# Mutations at the interface of an antibody Fv with a Desulfurella copper chaperone

The binder covered a surface of the Desulfurella copper chaperone formed by a cysteine-bearing loop, the helix following it, and neighboring strand and helix residues. None of these binders was made or assayed; structures and binding effects alike were predicted.

Target sequence: MRVYVSGMSCQHCKIAVEKAFLAIEGVESVNVNLEDAYADVILKSKVEDKKFSDALVDTAYEVVKIEK

Starting Fv: VH: QVQLVQSGAEVKKPGASVKVSCKASGYTSTFSSVNWMRQAPGQGLEWMGWIFPSDGETKYADKFQGRVTFTLDTSISTAYMELSRLRSDDTAVYYCARFDLDYQVIGYWGQGTLVTVSS VL: DVVMTQSPLSLPVTLGQPASISCRSSQSLVHSNGDIALHWYLQKPGQSPQLLIYKASNRASGVPDRFSGSGSGTDFTLKISRVEAEDVGVYYCMQDFTTRPTFGQGTKLEIK

Predicted structure:
């Protein structure tokens, strides 16, 4: 799945979003593309889309769109 | 402890290329980005670009676009910077530096590699 | 690119006296969550740069408490309450608010 994220303007942003999404139960791997503003997420179990938005609460980042 | 060890000093002629290595030791799984900087004699620090070991994503400073290439050998925890078509004003100390996840900023620096370009 | 302007560029100081270094950015370095993308490095003679202050005001591990950072928005200050001989070197501010980090010109601190 591909999760589009706004607000990733810095090098730290890639690391922060990857870490936040990897902490979600059921996420296998995360690879953020900083230039194109998305995270590619591989799941090992079902994860509700809201979990990705919830993971970015209190950050400068926002989930804009999710493509499956 | 994280340590960054760079390859030794190099003397090059104009038009040649140089490849500088930067080997990480210690806790390498926490490394996120590798940044390259340079410092000409008596001058300030200048950012050249970054590479992410996770996926090979790169960004080059406009000044170096087309002349610099960053590569990785993750099997030996080593990053490389290759600068081509060298000019005398490329004489500088070249640094690799890595992101510190705890401070969320560049926090680990190699010892620097002097590259001298002279005709 | 974000332009970082330091002053002074040369700072001769008497041992035991305070020192202050200014850094100004061409745009705000404050993220929407309040994080500040401004950092200070010290390059001692013959050494690599080392992190001194991160996120405007936080001292890195091992940095003496005579060093303090302050500021927000576009105006930042590094202060040394009592300069010691080991503080000699070049101080750089650096921004990483964008994916293209930039450094100030450097401030050379010397004992007079």
């Amino acid at each position: 799945m591909r999760v589009y994220v706004s607000g990733m303007s810095c090098q730290h942003c890639k690391i922060a979003v990857e870490k936040a999404f990897l902490a979600i139960e059921g996420v296998e791997s995360v690879n953020v593309n900083l230039e194109d503003a998305y995270a590619d997420v591989i799941l090992k179990s079902k994860v509700e889309d809201k979990k990705f938005s919830d993971a970015l609460v209190d950050t400068a980042y926002e989930v804009v769109k999710i493509e499956k | 402890q994280v340590q960054l060890v760079q390859s030794g000093a190099e003397v090059k002629k104009p038009g040649a290329s140089v490849k500088v290595s930067c080997k990480a030791s210690g806790y390498t799984s926490t490394f996120s980005s590798v940044n390259w900087m340079r410092q000409a004699p008596g001058q300030g620090l200048e950012w050249m670009g970054w590479i992410f070991p996770s996926d090979g994503e790169t960004k080059y400073a406009d000044k170096f676009q087309g002349r610099v290439t960053f590569t990785l050998d993750t099997s030996i925890s080593t990053a490389y910077m290759e600068l081509s078509r060298l000019r005398s004003d490329d004489t500088a100390v070249y640094y690799c530096a890595r992101f510190d996840l705890d401070y969320q900023v560049i926090g680990y620096w190699g010892q620097g590699t002097l590259v001298t370009v002279s005709s | 690119d974000v332009v970082m302007t330091q002053s002074p560029l040369s700072l001769p100081v008497t041992l035991g006296q305070p020192a202050s270094i200014s850094c100004r950015s061409s745009q705000s370095l404050v993220h929407s969550n309040g994080d500040i993308a401004l950092h200070w490095y010290l390059q001692k003679p013959g050494q690599s740069p080392q992190l001194l202050i991160y996120k405007a005001s936080n001292r890195a591990s091992g940095v003496p408490d005579r060093f303090s950072g302050s500021g927000s928005g576009t105006d930042f200050t590094l202060k040394i309450s009592r300069v010691e001989a080991e503080d000699v070197g070049v101080y750089y501010c650096m921004q990483d608010f964008t994916t293209r980090p930039t450094f100030g010109q450097g401030t050379k601190l010397e004992i007079k």

Residues were numbered sequentially along each chain, not by an antibody scheme. Each round compared one mutation with the working design, the best variant up to that point.

(1) Arginine was put in place of heavy-chain Glu57, which formed a salt bridge with target Lys14, hydrogen-bonded to the backbone of Leu34 and Glu35, and lay against Asn33 and Leu34. Predicted binding was greatly reduced. No reliable pose emerged, although repulsion from Lys14 was a plausible cause.

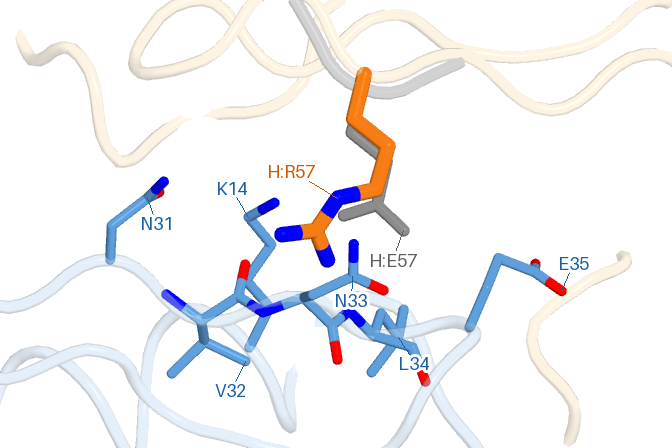
Arginine (orange) in place of heavy-chain Glu57 (gray), overlaid on the earlier pose, with target Lys14, Leu34 and Glu35 (blue). Each close-up shows one of several predicted models, with close polar atoms joined by dashes; some don't hold up in repeat predictions, and the text doesn't count them.

(2) Glutamine was tried in place of heavy-chain Asp55, which also paired with target Lys14 and rested against Asn31. The variant was predicted to bind worse. It could not be positioned with confidence; losing the negative charge may have been responsible.

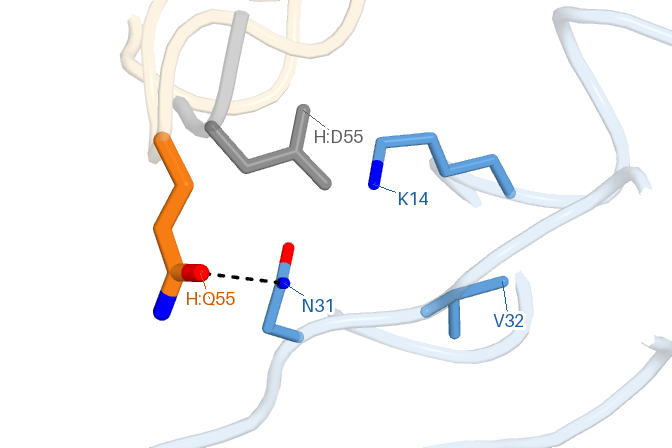
Glutamine in place of heavy-chain Asp55, with target Lys14 and Asn31.

(3) Tryptophan went in place of the same heavy-chain Asp55, the partner of target Lys14. The modelled interaction became far weaker. Again the pose was uncertain, and bulk possibly compounded the loss of charge.

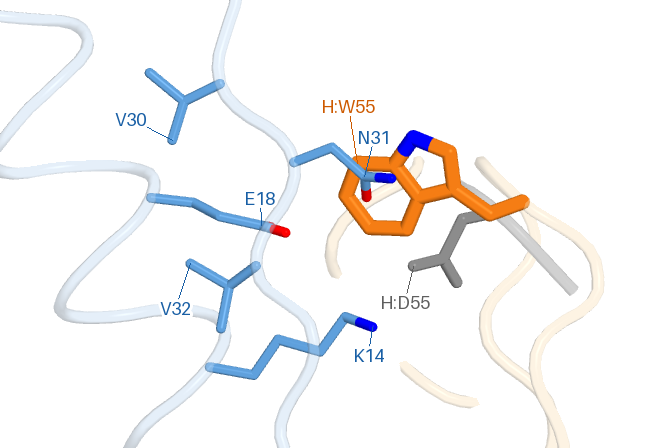
Tryptophan in place of heavy-chain Asp55, overlaid on the earlier pose, with target Lys14, Glu18 and Asn31.

(4) Methionine was introduced in place of heavy-chain Glu57, which linked target Lys14 with the nearby backbone. Predicted binding was essentially unchanged, and glutamate stayed. Methionine lay against target Asn33, while light-chain Asn33 gained contact with target Ala60, perhaps offsetting the lost polar bonds.

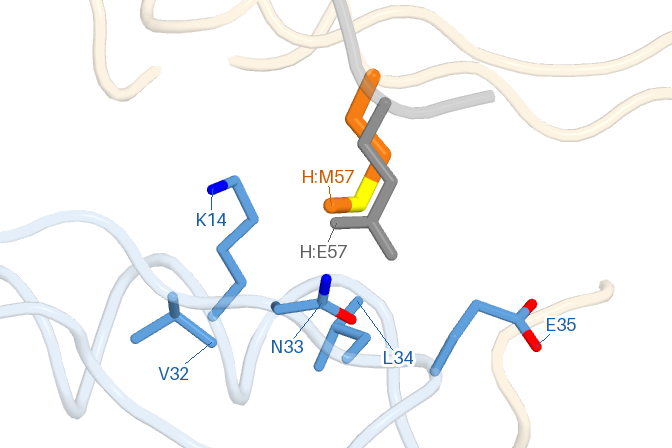
Methionine in place of heavy-chain Glu57, with target Lys14 and Asn33.

(5) Alanine was put in place of heavy-chain Ser32, which grazed target Ile15. The mutation was computed to be about neutral and was not kept. Alanine made no consistent contact, suggesting that the serine hydroxyl had contributed little.

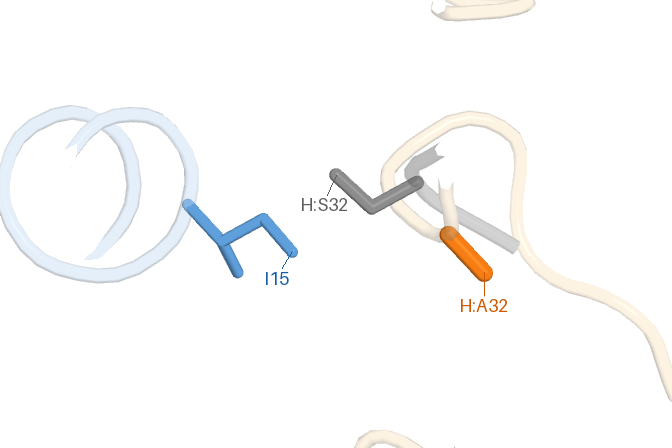
Alanine in place of heavy-chain Ser32, with target Ile15.

(6) Serine was tried in place of heavy-chain Asn35, a hydrogen-bond partner of target Gln11. The modelled interaction remained about as strong, and asparagine was retained. Serine lost the bond, the pose shifted, and two contacts with target Leu34 disappeared. The contacts did not explain this tolerance.

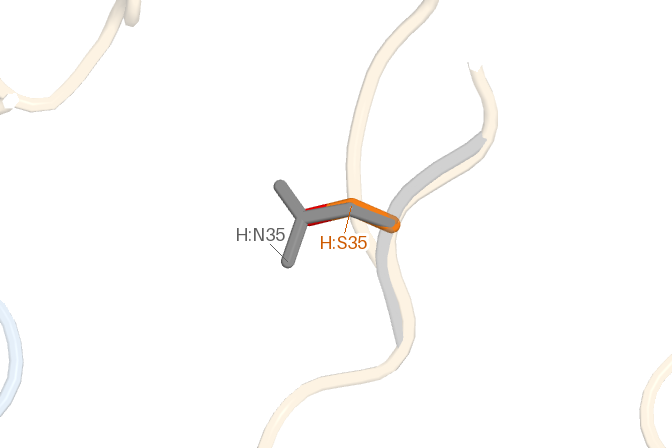
Serine in place of heavy-chain Asn35, with the earlier binder overlaid on the new pose.

(7) Aspartate went in place of heavy-chain Glu57, shortening the side chain that reached target Lys14 and the Leu34 and Glu35 backbone. Predicted binding was about the same, so the starting Fv remained the working design. Aspartate only brushed target Lys14 and Val32. Together with round 4, this suggested that the position could spare its salt bridge, though it did not tolerate arginine.

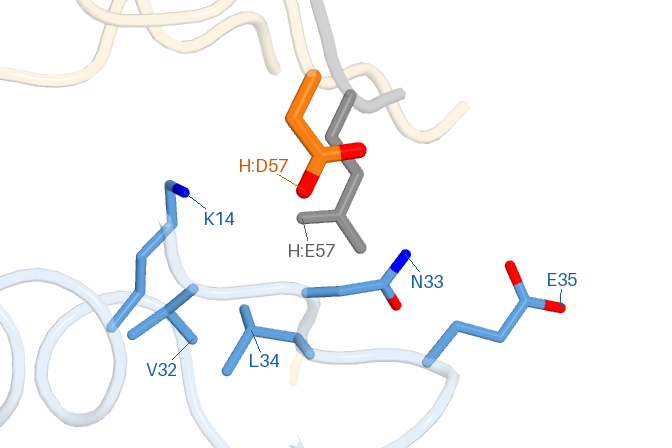
Aspartate in place of heavy-chain Glu57, with target Lys14 and Val32.

(8) Arginine was introduced in place of light-chain Ser32, a CDR-L1 residue that scarcely reached target Ala60. This variant was predicted to bind better and became the working design. Arginine lay along Ala60, hydrogen-bonded to its backbone and formed a salt bridge with target Glu62. Its length and charge probably recruited an acidic site beyond the reach of serine.

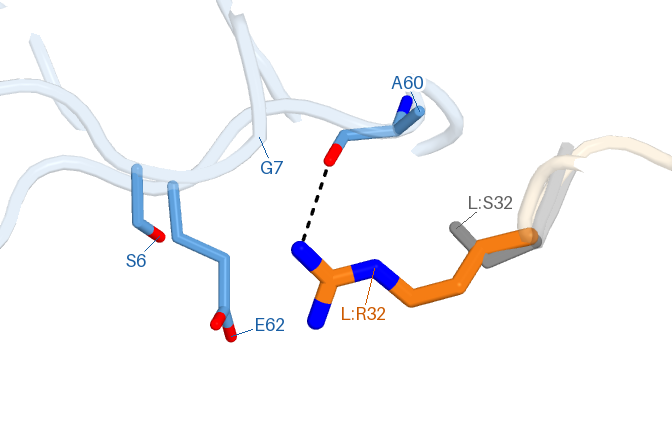
Arginine in place of light-chain Ser32, with target Ala60 and Glu62.

(9) Asparagine was put in place of light-chain Thr98, which made marginal contact with target Ser9. The mutation was expected to hurt binding. A backbone hydrogen bond to Ser9 appeared, but light-chain Thr99 lost its packing there, as did heavy-chain Phe31 against target Lys14. Those losses may have outweighed the gains.

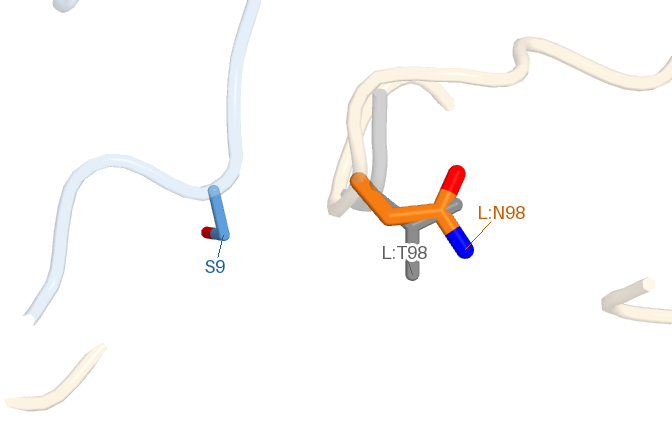
Asparagine in place of light-chain Thr98, with target Ser9.

(10) Tyrosine was tried in place of light-chain Phe97, whose backbone hydrogen-bonded to target Ser9. Predicted binding hardly changed, and phenylalanine was kept. The bond persisted, presumably because a main-chain contact was indifferent to an extra ring hydroxyl.

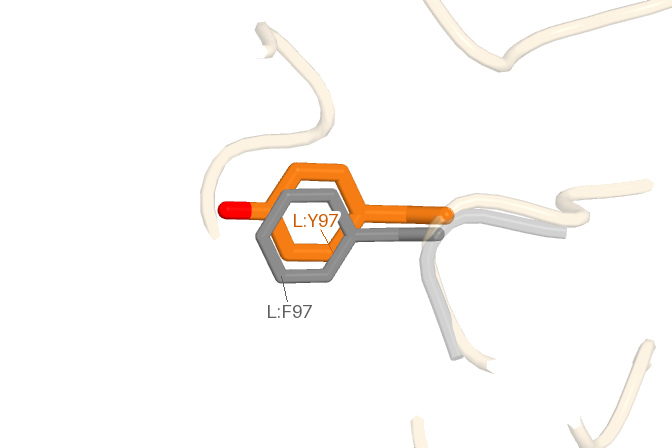
Tyrosine in place of light-chain Phe97.

(11) Tyrosine went in place of heavy-chain Trp50, a CDR-H2 residue resting against target Gln11 and Leu34. The modelled interaction became much stronger, and the mutation was carried forward. Tyrosine touched only Gln11, but heavy-chain Phe52 gained contact with target Ile15, and light-chain His31 with target Cys10 and Ala60. Although some other contacts were lost, the smaller ring may have let both chains settle better around the helix.

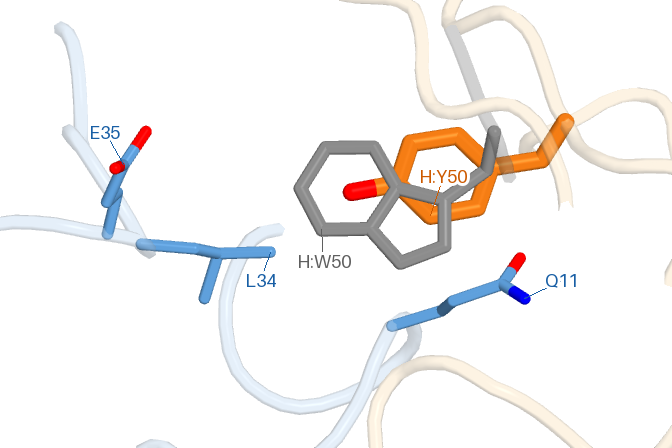
Tyrosine in place of heavy-chain Trp50, with target Gln11 and Leu34.

(12) Leucine was introduced in place of heavy-chain Phe52, whose ring met target Gln11, Lys14, Ile15 and Leu34. This was computed to be strongly unfavorable. Leucine retained only Lys14, and contacts elsewhere with target His12 and Cys10 vanished. Hydrophobicity alone apparently could not substitute for a broad, flat ring.

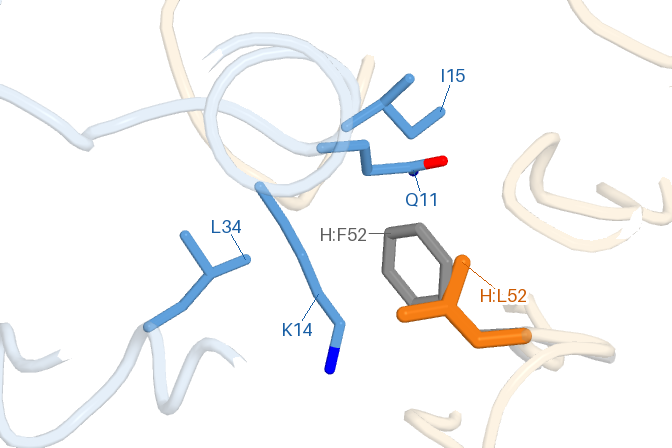
Leucine in place of heavy-chain Phe52, with target Gln11, Lys14, Ile15 and Leu34.

(13) Threonine was put in place of light-chain Pro101, which lightly touched target Gln11. Predicted binding was effectively unchanged, and proline stayed. Threonine made the same glancing contact, consistent with a minor role for this position.

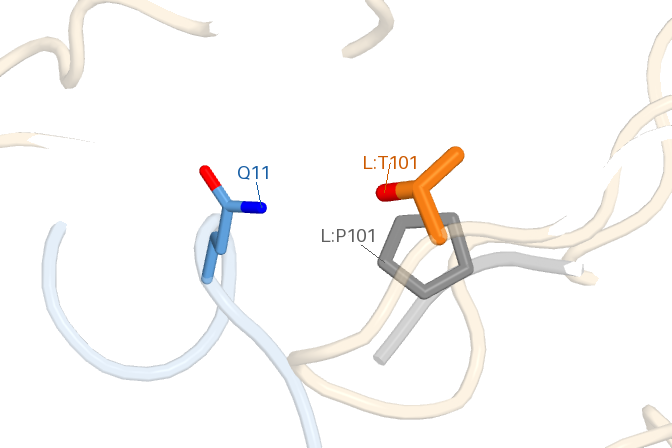
Threonine in place of light-chain Pro101, with target Gln11.

(14) Histidine was tried in place of heavy-chain Ser32, still at the fringe of target Ile15. Predicted binding improved, and histidine joined the working design. It hydrogen-bonded to target His12 and lay against both His12 and Ile15, while heavy-chain Asp55 and Glu57 gained hydrogen bonds to the target. The polar ring likely filled space that serine and alanine had left open.

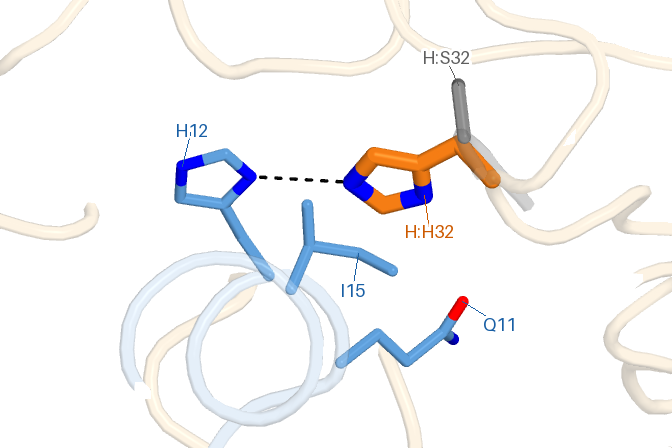
Histidine in place of heavy-chain Ser32, with target His12 and Ile15.

(15) Tryptophan was put back in place of heavy-chain Tyr50, which sat against target Gln11. The variant was predicted to bind far worse. Contact with target Leu34 returned, but the salt bridges from heavy-chain Lys59 to target Glu35 and from light-chain Arg32 to target Glu62 broke. As round 11 had suggested, the larger ring seemed to disturb the wider fit.

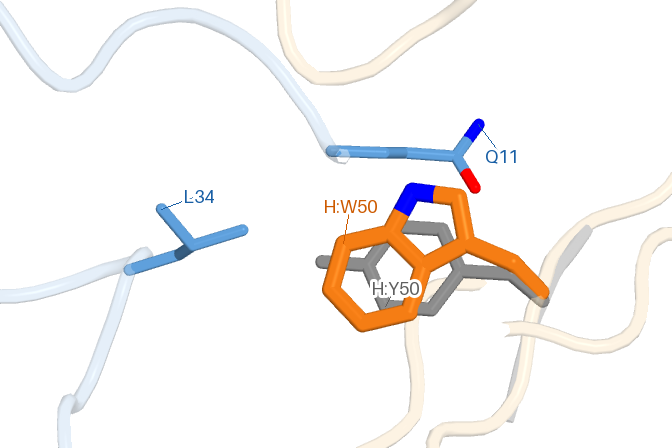
Tryptophan in place of heavy-chain Tyr50, with target Gln11 and Leu34.

(16) Glutamine went in place of light-chain Arg32, which by then hydrogen-bonded to target Ser6, lay against Ser6 and Ala60, and paired with Glu62. The modelled interaction weakened. Only the Ala60 contact survived, supporting the inference that arginine's charge and reach mattered.

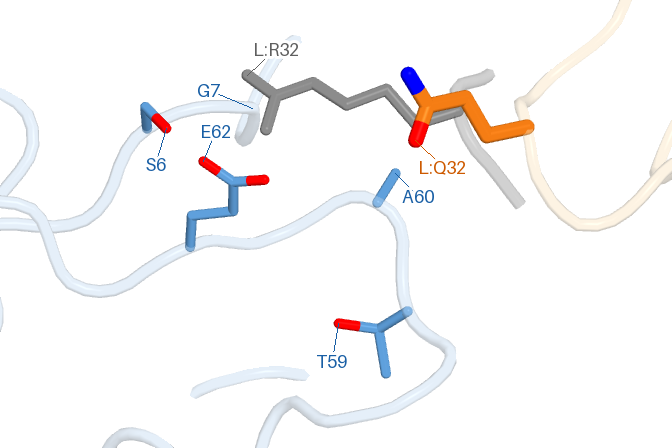
Glutamine in place of light-chain Arg32, with target Ser6, Ala60 and Glu62.

(17) Valine was introduced in place of light-chain Thr98, which skimmed target Ser9, Cys10 and Gln11. Predicted binding was reduced. Valine still brushed the first two, but light-chain His31 lost contact with target Cys10. Given round 9, threonine's hydroxyl and branched shape may both have supported the loop, though its sparse contacts left this uncertain.

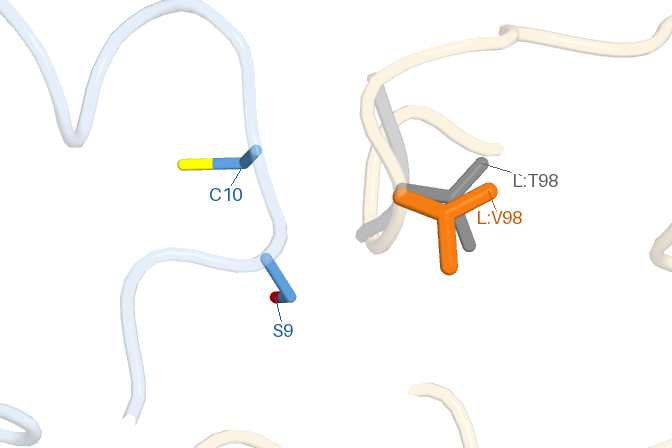
Valine in place of light-chain Thr98, with target Ser9 and Cys10.

(18) Methionine was tried in place of heavy-chain His32, which engaged target His12 and Ile15. The mutation was expected to hurt binding greatly. Methionine merely grazed Ile15, and hydrogen bonds to target His12, Asn31 and Ser6 were lost across the interface. A flexible, nonpolar chain probably could not stand in for the hydrogen-bonding ring.

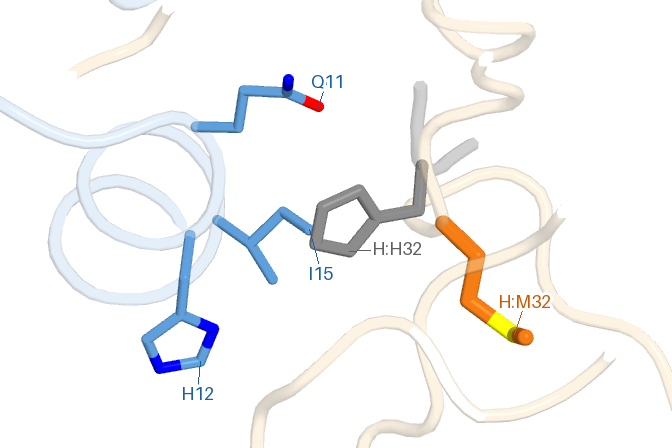
Methionine in place of heavy-chain His32, with target His12 and Ile15.

The best design overall was that of round 14, which was predicted to bind far better than the start and had a confidently modelled interface. It carried arginine in place of light-chain Ser32, tyrosine in place of heavy-chain Trp50 and histidine in place of heavy-chain Ser32.

Final Fv: VH: QVQLVQSGAEVKKPGASVKVSCKASGYTSTFHSVNWMRQAPGQGLEWMGYIFPSDGETKYADKFQGRVTFTLDTSISTAYMELSRLRSDDTAVYYCARFDLDYQVIGYWGQGTLVTVSS VL: DVVMTQSPLSLPVTLGQPASISCRSSQSLVHRNGDIALHWYLQKPGQSPQLLIYKASNRASGVPDRFSGSGSGTDFTLKISRVEAEDVGVYYCMQDFTTRPTFGQGTKLEIK

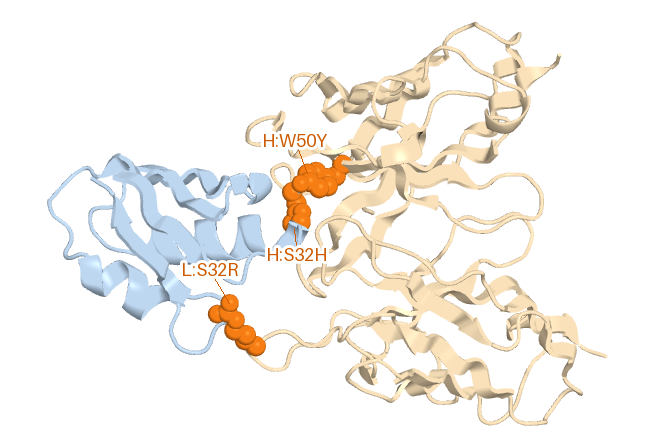
The final complex, with the target pale blue, the binder pale orange and side chains differing from the start as orange spheres.

Against the target helix bearing Gln11, His12 and Ile15, the predictions favored rings of particular sizes: heavy-chain Tyr50 beside Gln11, heavy-chain Phe52 spanning from the helix to target Leu34, and heavy-chain His32 bonding to His12. Around this center they favored complementary charges, with heavy-chain Asp55 facing target Lys14 and light-chain Arg32 facing target Glu62. Heavy-chain Lys59 also paired with target Glu35 but was never varied. Light-chain Phe97 and Thr99 held target Ser9 through their backbones, with threonine preferred between them.

Heavy-chain Asn35 and Glu57 and light-chain Phe97 and Pro101 tolerated some substitution without predicted gain. In the heavy chain, the predictions favored avoiding tryptophan at position 50, leucine at 52, methionine at 32, larger uncharged residues at 55 and arginine at 57. In the light chain, they disfavored giving up the long, positive side chain at 32 or placing asparagine or valine at 98.